# Designing a minibinder against XisI

The target was XisI, a protein from Bacteroidota, and the sequence used may represent one domain of it.

Target sequence: MDRKIKKYQKILTDFLVAESISKDLGTIELQVITDFKNNHFQLVETGWFEKRFIYQVVFHFDIKPNGRVWILVNNTDTLVAEELIKKGIPATDIVLGFHPAHARQYTGFAVA

The binder was a helical miniprotein of 74 residues.

Starting design: MLTEEELLEFEIEEYRQAIENNGKYLPPPYLERFFSSGDEDDDPEDPAFVVRLRRIIRTYKKALERLKELRAEQ

The predicted pose of the binder on its target:
């Protein structure tokens, strides 16, 4: 379990770091925020765009004690579950947390 | 078991929410352009959330067209 969780922590962190690479547009930044103790992993966009302060969670992942990865936020059109499968997280360890529980059993991913 | 149509309806709602989340930082005239344009033009000066929004809207339109096709097959 610990080796699997550490493997998934690295996969998620590397994914977010790759996604954080963007052109410098002045006061808007993409920040990778990780909590390895509680297993939360976010990409957050912060900064000023004209007269508006941007604070947006772009991605949010959670590794549960059972070793499954929950996708809680995806504010992109990226097929995150497929990308994570390519990087070594099997579909049986991925939960689409932004779907209601009754819908998850039909997706080919884990229910919880 | 959800049908392809039902799964696509969930995806479309996800895209709608993502469009709202990314689009709230744009004045309405700019947001309107992403829906009414031919949707091909990335501007290298656009911030990341604008690039994401344009891509999500493109994907959302394709999903709506697929849903229309599925309903016409019934």

The site on the target ran from a largely hydrophobic patch around Leu25, Ile28, Phe49 and Ile54, with acidic Glu45 beside it, across the polar stretch from Asn74 to Asp77, to Phe98, His99, Ala103 and Tyr106. The binder covered it mainly with its first and third helices.

All structures and outcomes here are a model's predictions, plausible but untested by experiment.

## Trial 1: Position 48

Mutating the binder's alanine 48 to proline was predicted to be very helpful. At the start of the third helix, alanine had only grazed the target's Leu25, Leu30 and Glu45, whereas proline packed against them. Its compact ring probably filled this spot better, and proline also suits the first turn of a helix. This variant became the best design so far.

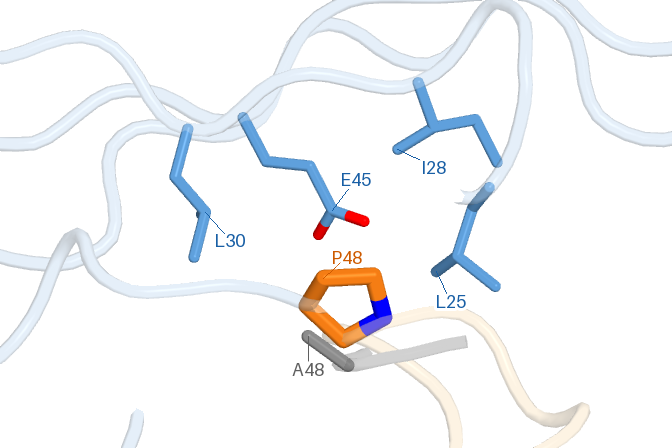
Binder alanine 48 to proline, with the old side chain in gray, the new one in orange, and the target's Leu25, Ile28, Leu30 and Glu45 in blue. Only one of the repeated predictions is pictured each time, with dashes for its possible hydrogen bonds; the text goes by what most predictions agree on, which may be fewer bonds.

## Trial 2: Positions 15, 48, 49 and 52

Changing tyrosine 15 to tryptophan, proline 48 to phenylalanine, phenylalanine 49 to leucine and arginine 52 to lysine was predicted to be very harmful. The new Phe48 and Leu49 no longer packed against the target's Glu45. Lys52 kept the salt bridge to that glutamate but lost the target's Val58, and Trp15 only brushed Asp77, where tyrosine had packed. No single mutation could be blamed.

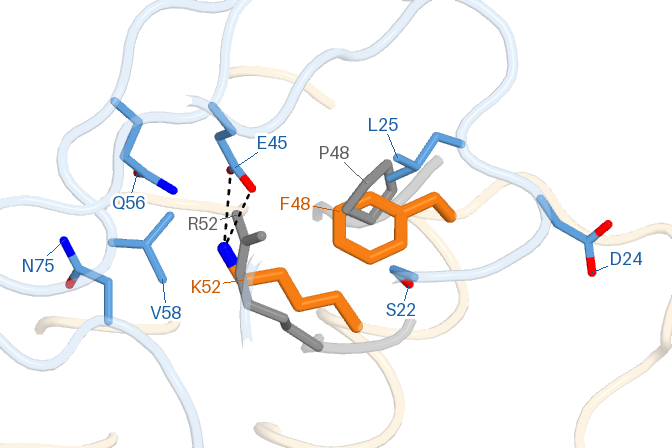
Binder proline 48 to phenylalanine and arginine 52 to lysine, with the target's Leu25, Glu45 and Val58.

## Trial 3: Positions 2, 14, 27 and 49

Together, leucine 2 to valine, glutamate 14 to leucine, proline 27 to glycine and phenylalanine 49 to methionine were predicted to be highly harmful. Leu14 could not keep glutamate's hydrogen bond to the target's His99, and Met49 lost the contact with the target's own Phe49. Val2 still lay against the target's Tyr106. Position 27 had no steady contact either way, though glycine may have loosened its loop.

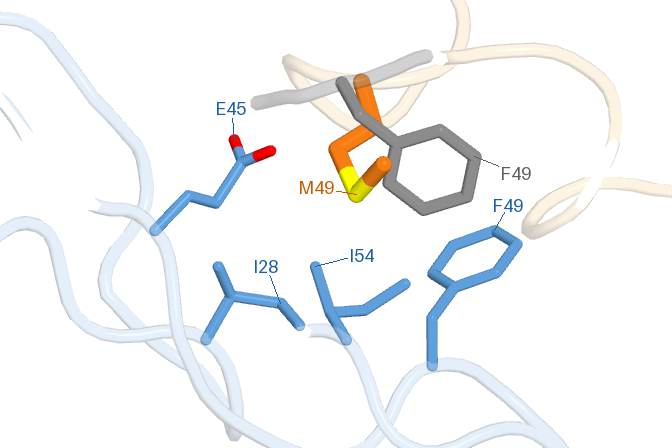
Binder phenylalanine 49 to methionine, with the target's Ile28, Glu45, Phe49 and Ile54.

## Trial 4: Position 30

Tyrosine 30 to glutamate was predicted to be helpful. Neither side chain, on the binder's second helix, touched the target consistently, so the contacts did not explain the gain. The mutation joined Pro48 in the best design so far.

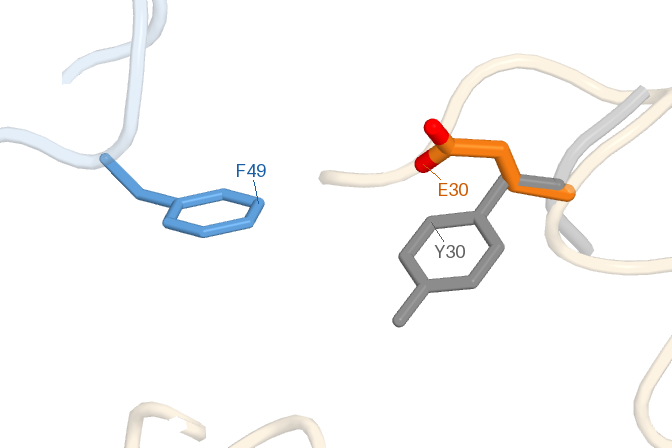
Binder tyrosine 30 to glutamate, shown with the target's Phe49.

## Trial 5: Positions 21, 22, 48 and 52

Mutating asparagine 21, asparagine 22 and proline 48 each to tyrosine, along with arginine 52 to phenylalanine, was predicted to be severely harmful. The model could no longer place the binder with confidence. The asparagines had hydrogen-bonded to the target's Asn75, and Arg52 had paired with its Glu45. Aromatic rings may have been too bulky here, and phenylalanine cannot form a salt bridge.

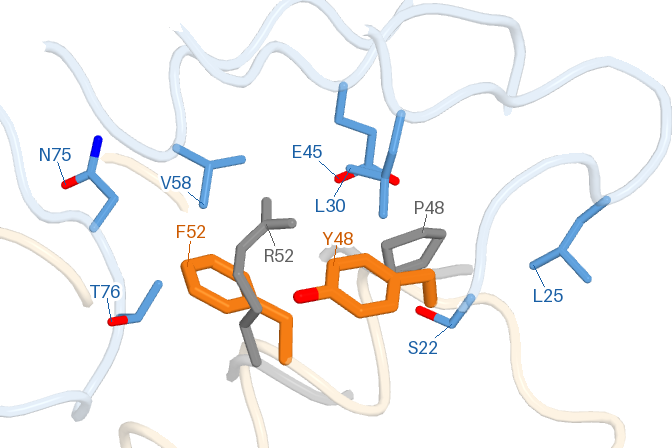
Binder proline 48 to tyrosine and arginine 52 to phenylalanine, laid onto the earlier design's pose, with the target's Leu30, Glu45 and Val58.

## Trial 6: Positions 2, 15, 26 and 49

The combination of leucine 2 to arginine, tyrosine 15 to phenylalanine, leucine 26 to glutamate and phenylalanine 49 to isoleucine was predicted to be very harmful. No reliable binding arrangement emerged, so the new contacts were unknown. Charges had replaced leucines next to the target's aromatic Tyr106 and Phe49, which may have contributed.

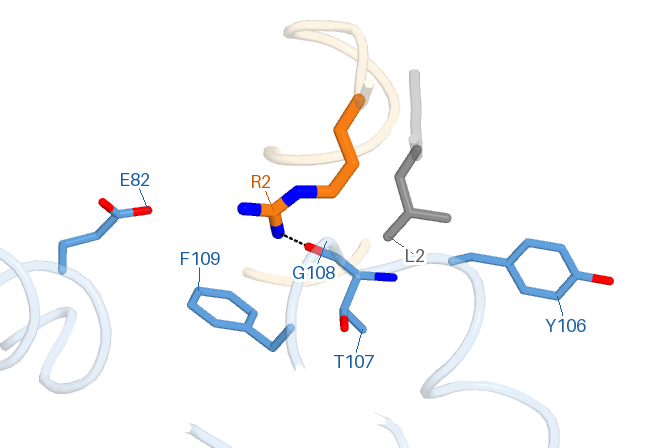
Binder leucine 2 to arginine, with the target's Glu82, Tyr106, Thr107 and Phe109.

## Trial 7: Position 49

On its own, phenylalanine 49 to isoleucine was predicted to be strongly harmful. The binder's ring had packed against the target's Glu45, Phe49 and Ile54. Isoleucine kept the backbone hydrogen bond to Glu45 but packed only on Ile54, and the neighbouring Pro48 lost Glu45 too. Hydrophobicity alone seemed insufficient, as the patch apparently needed phenylalanine's reach and shape.

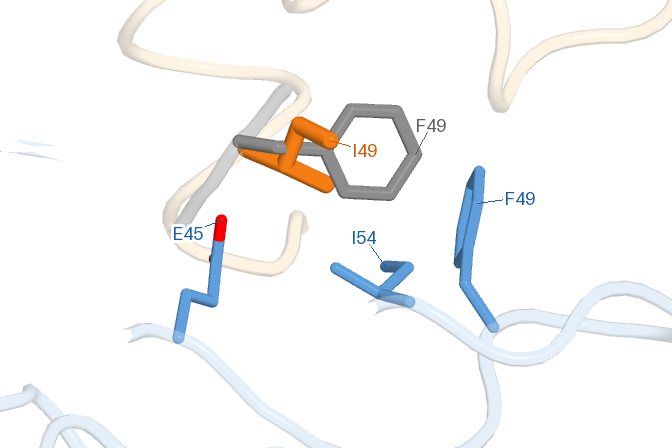
Binder phenylalanine 49 to isoleucine, with the target's Glu45, Phe49 and Ile54.

## Trial 8: Position 10

Phenylalanine 10 to leucine was predicted to be harmless, with no real gain either. On the first helix, phenylalanine had rested against the target's His99 and Ala103, while leucine only skimmed His99. The ring seemed dispensable, perhaps because the binder's Glu14 now packed on His99. The best design so far kept phenylalanine.

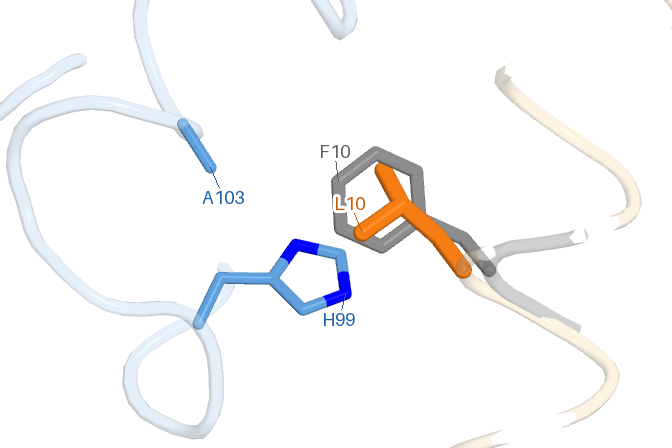
Binder phenylalanine 10 to leucine, with the target's His99 and Ala103.

## Trial 9: Positions 15, 22, 47 and 55

Changing tyrosine 15 to lysine, asparagine 22 to leucine, proline 47 to asparagine and arginine 55 to asparagine was predicted to be very harmful. Lys15 gained a hydrogen bond to the backbone of the target's Thr76, and Asn47 stayed against the target's Phe49. However, Leu22 gave up the bond to the target's Asn75 backbone, and Asn55 lost the salt bridge to Asp77. These polar losses may have outweighed the gains.

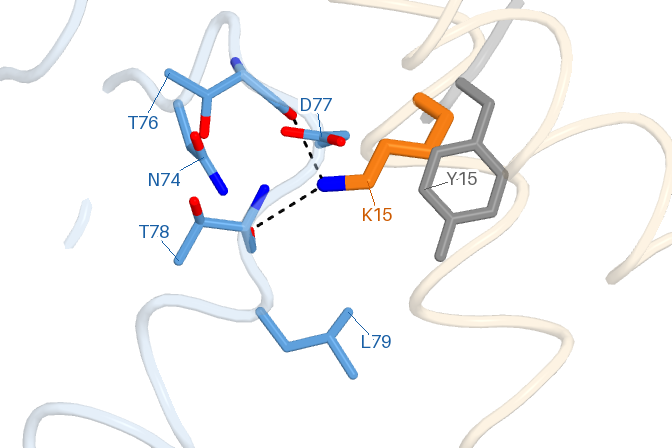
Binder tyrosine 15 to lysine, with the target's Asn74, Thr76 and Asp77.

## Trial 10: Position 47

Proline 47 to tryptophan was predicted to be highly harmful. In the loop before the third helix, tryptophan kept proline's contact with the target's Phe49 and added Ile28. Yet the binder's Pro48 and Phe49 both stopped packing on the target's Glu45, and its Tyr25 lost Gln56. The large ring probably pushed better-fitting neighbours out of place.

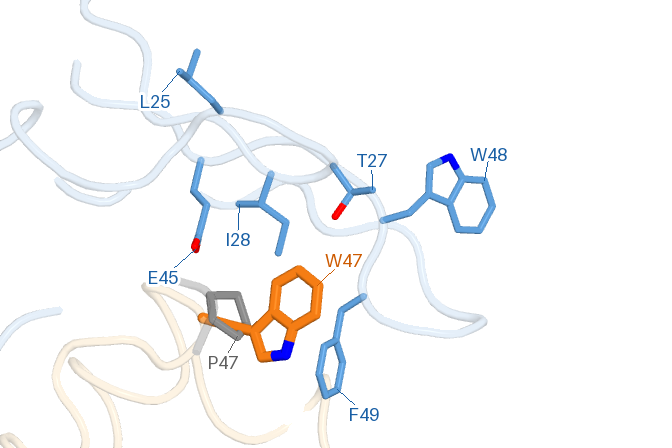
Binder proline 47 to tryptophan, with the target's Ile28, Glu45 and Phe49.

## Trial 11: Positions 10, 14, 17 and 59

Mutating phenylalanine 10 to leucine, glutamate 14 to histidine, glutamine 17 to arginine and threonine 59 to serine was predicted to be helpful. His14 traded the bond to the target's His99 for hydrogen bonds to the backbone of Asn74 and Thr76. Arg17 bonded to the target's Phe98 backbone, where glutamine had made no lasting contact. Leu10 and Ser59 preserved their predecessors' contacts.

Backbone carbonyls suit donors such as histidine and arginine, making these bonds a plausible, though unisolated, source of the gain. All four mutations entered the best design so far.

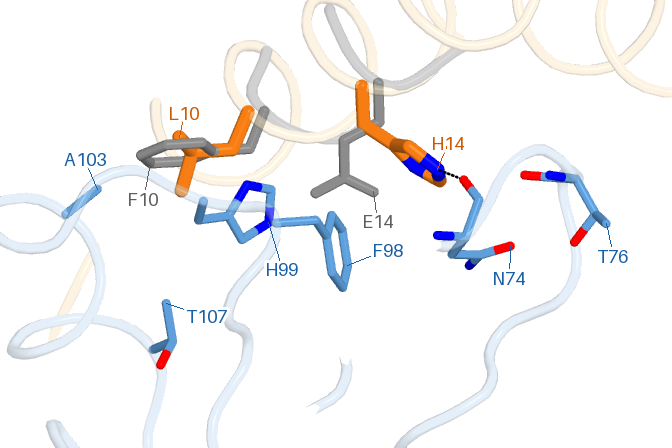
Binder glutamate 14 to histidine and phenylalanine 10 to leucine, with the target's Asn74, Thr76, Phe98, His99 and Ala103.

## Trial 12: Positions 14, 17, 49 and 56

Histidine 14 to arginine, arginine 17 to phenylalanine, phenylalanine 49 to tyrosine and isoleucine 56 to aspartate were together predicted to be very harmful. Arg14 reproduced histidine's contacts, but Phe17 could not bond to the target's Phe98 backbone, and Tyr49 lost the target's Phe49. Asp56 gained a hydrogen bond to the backbone of the target's Asp77 but brought like charges together, probably at a cost.

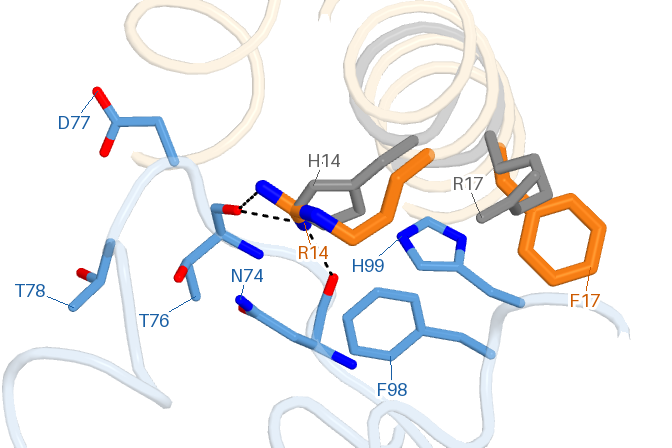
Binder histidine 14 to arginine and arginine 17 to phenylalanine, with the target's Asn74, Thr76 and Phe98.

## Trial 13: Positions 2, 14, 48 and 52

Changing leucine 2 and histidine 14 to tyrosine, proline 48 to leucine and arginine 52 to threonine was predicted to be strongly harmful. Tyr14 matched histidine's contacts, so the trouble may have lain elsewhere. Short, uncharged Thr52 lost the salt bridge to the target's Glu45, Leu48 exchanged packing on that glutamate for a backbone hydrogen bond, and Tyr2 lost the backbone bond to the target's Tyr106.

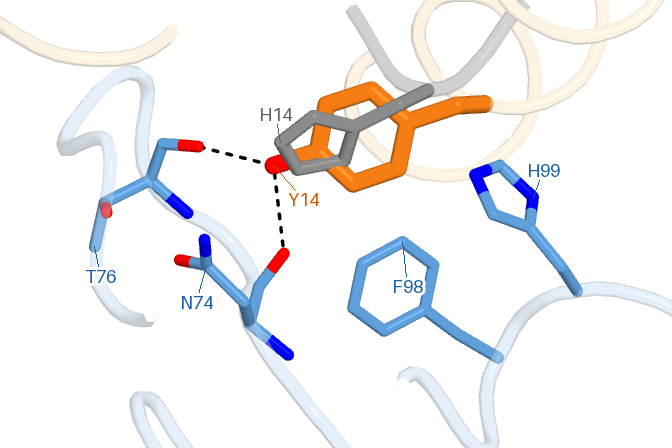
Binder histidine 14 to tyrosine, with the target's Asn74, Thr76, Phe98 and His99.

## Trial 14: Position 2

Leucine 2 to proline was predicted to be harmless, leaving the design about level. Proline, which has no backbone NH, lost the backbone hydrogen bond to the target's Tyr106 but still packed against it. That bond, near the binder's N-terminus, seemed to matter little. Leucine was retained.

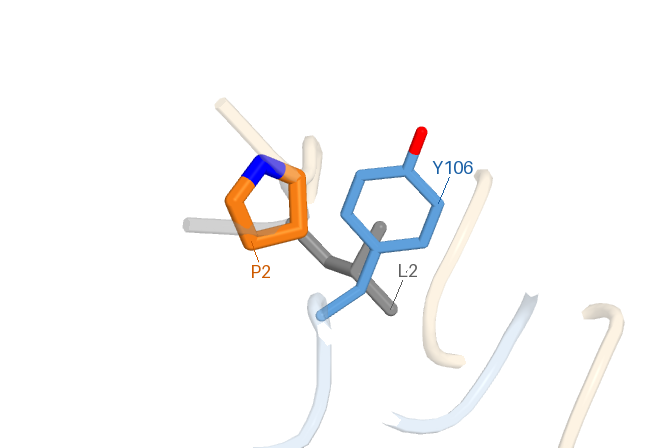
Binder leucine 2 to proline, with the target's Tyr106.

## Trial 15: Positions 18, 21, 22 and 56

Mutating alanine 18 to asparagine, asparagine 21 to threonine, asparagine 22 to serine and isoleucine 56 to tyrosine was predicted to be very harmful. Asn18 and Tyr56 made new hydrogen bonds along the target's Asn74 to Thr76. Meanwhile Thr21 and Ser22 left the target's Asn75 for Gln56, and the binder's His14 lost its bond to Thr76. The larger residues may have crowded out the existing network.

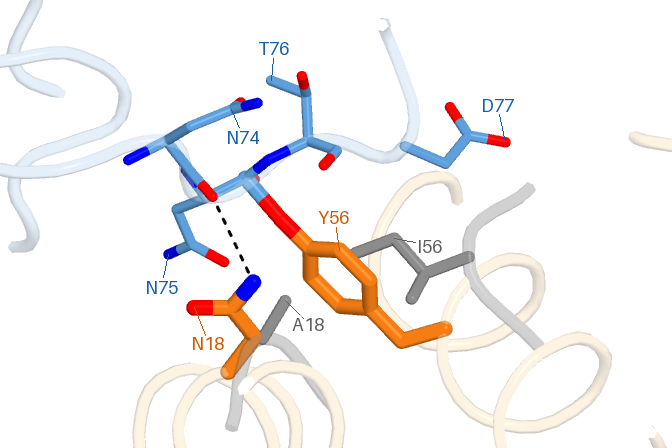
Binder isoleucine 56 to tyrosine and alanine 18 to asparagine, with the target's Asn74, Asn75, Thr76 and Asp77.

## Trial 16: Positions 2, 14, 47 and 48

Together, leucine 2 to isoleucine, histidine 14 to glutamate, proline 47 to serine and proline 48 to glycine were predicted to be highly harmful. Glu14 returned to the target's His99, giving up the backbone bonds to Asn74 and Thr76, while Ile2 still packed on Tyr106. Ser47 only grazed the target's Phe49, and Gly48 lost Leu30 and Glu45. Removing both prolines probably cost rigidity as well as packing.

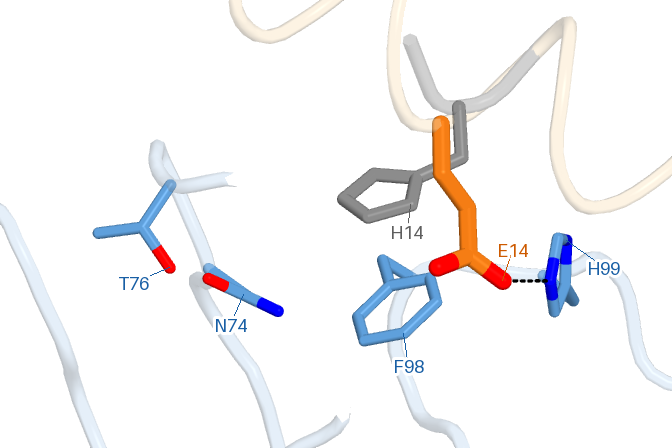
Binder histidine 14 to glutamate, with the target's Asn74, Thr76, Phe98 and His99.

## The final design

The best design overall came from trial 11, carrying Leu10, His14, Arg17, Glu30, Pro48 and Ser59. It was predicted to be far better than the start, with a confidently modelled interface, although its Glu30 lay near the like-charged Glu50 of the target.

Final design: MLTEEELLELEIEHYRRAIENNGKYLPPPELERFFSSGDEDDDPEDPPFVVRLRRIIRSYKKALERLKELRAEQ

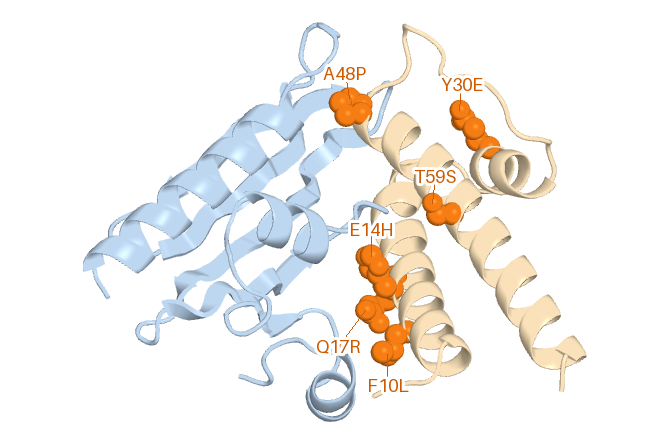
The final complex, with the target in pale blue, the binder in pale orange and the side chains that differ from the start as orange spheres.

## What this target wants

The predictions most clearly favored a close fit around the target's Leu30, Glu45, Phe49 and Ile54, supplied by prolines at binder positions 47 and 48 and phenylalanine at 49. Glutamate was preferred to tyrosine at 30, for unclear reasons.

With less certainty, since these positions changed only in groups, they favored arginine at 52 to pair with the target's Glu45, asparagines at 21 and 22 for its Asn75, and donors such as His14 and Arg17 for its backbone. The binder's Tyr25, never varied, also lay against the target's Ile54 and Gln56. Positions 2 and 10 tolerated smaller nonpolar residues.

The predictions argued against tryptophan at 47, isoleucine at 49 and, more tentatively, an acid facing the target's Asp77 or added bulk around its Asn75. New contacts often failed to pay when established ones were lost.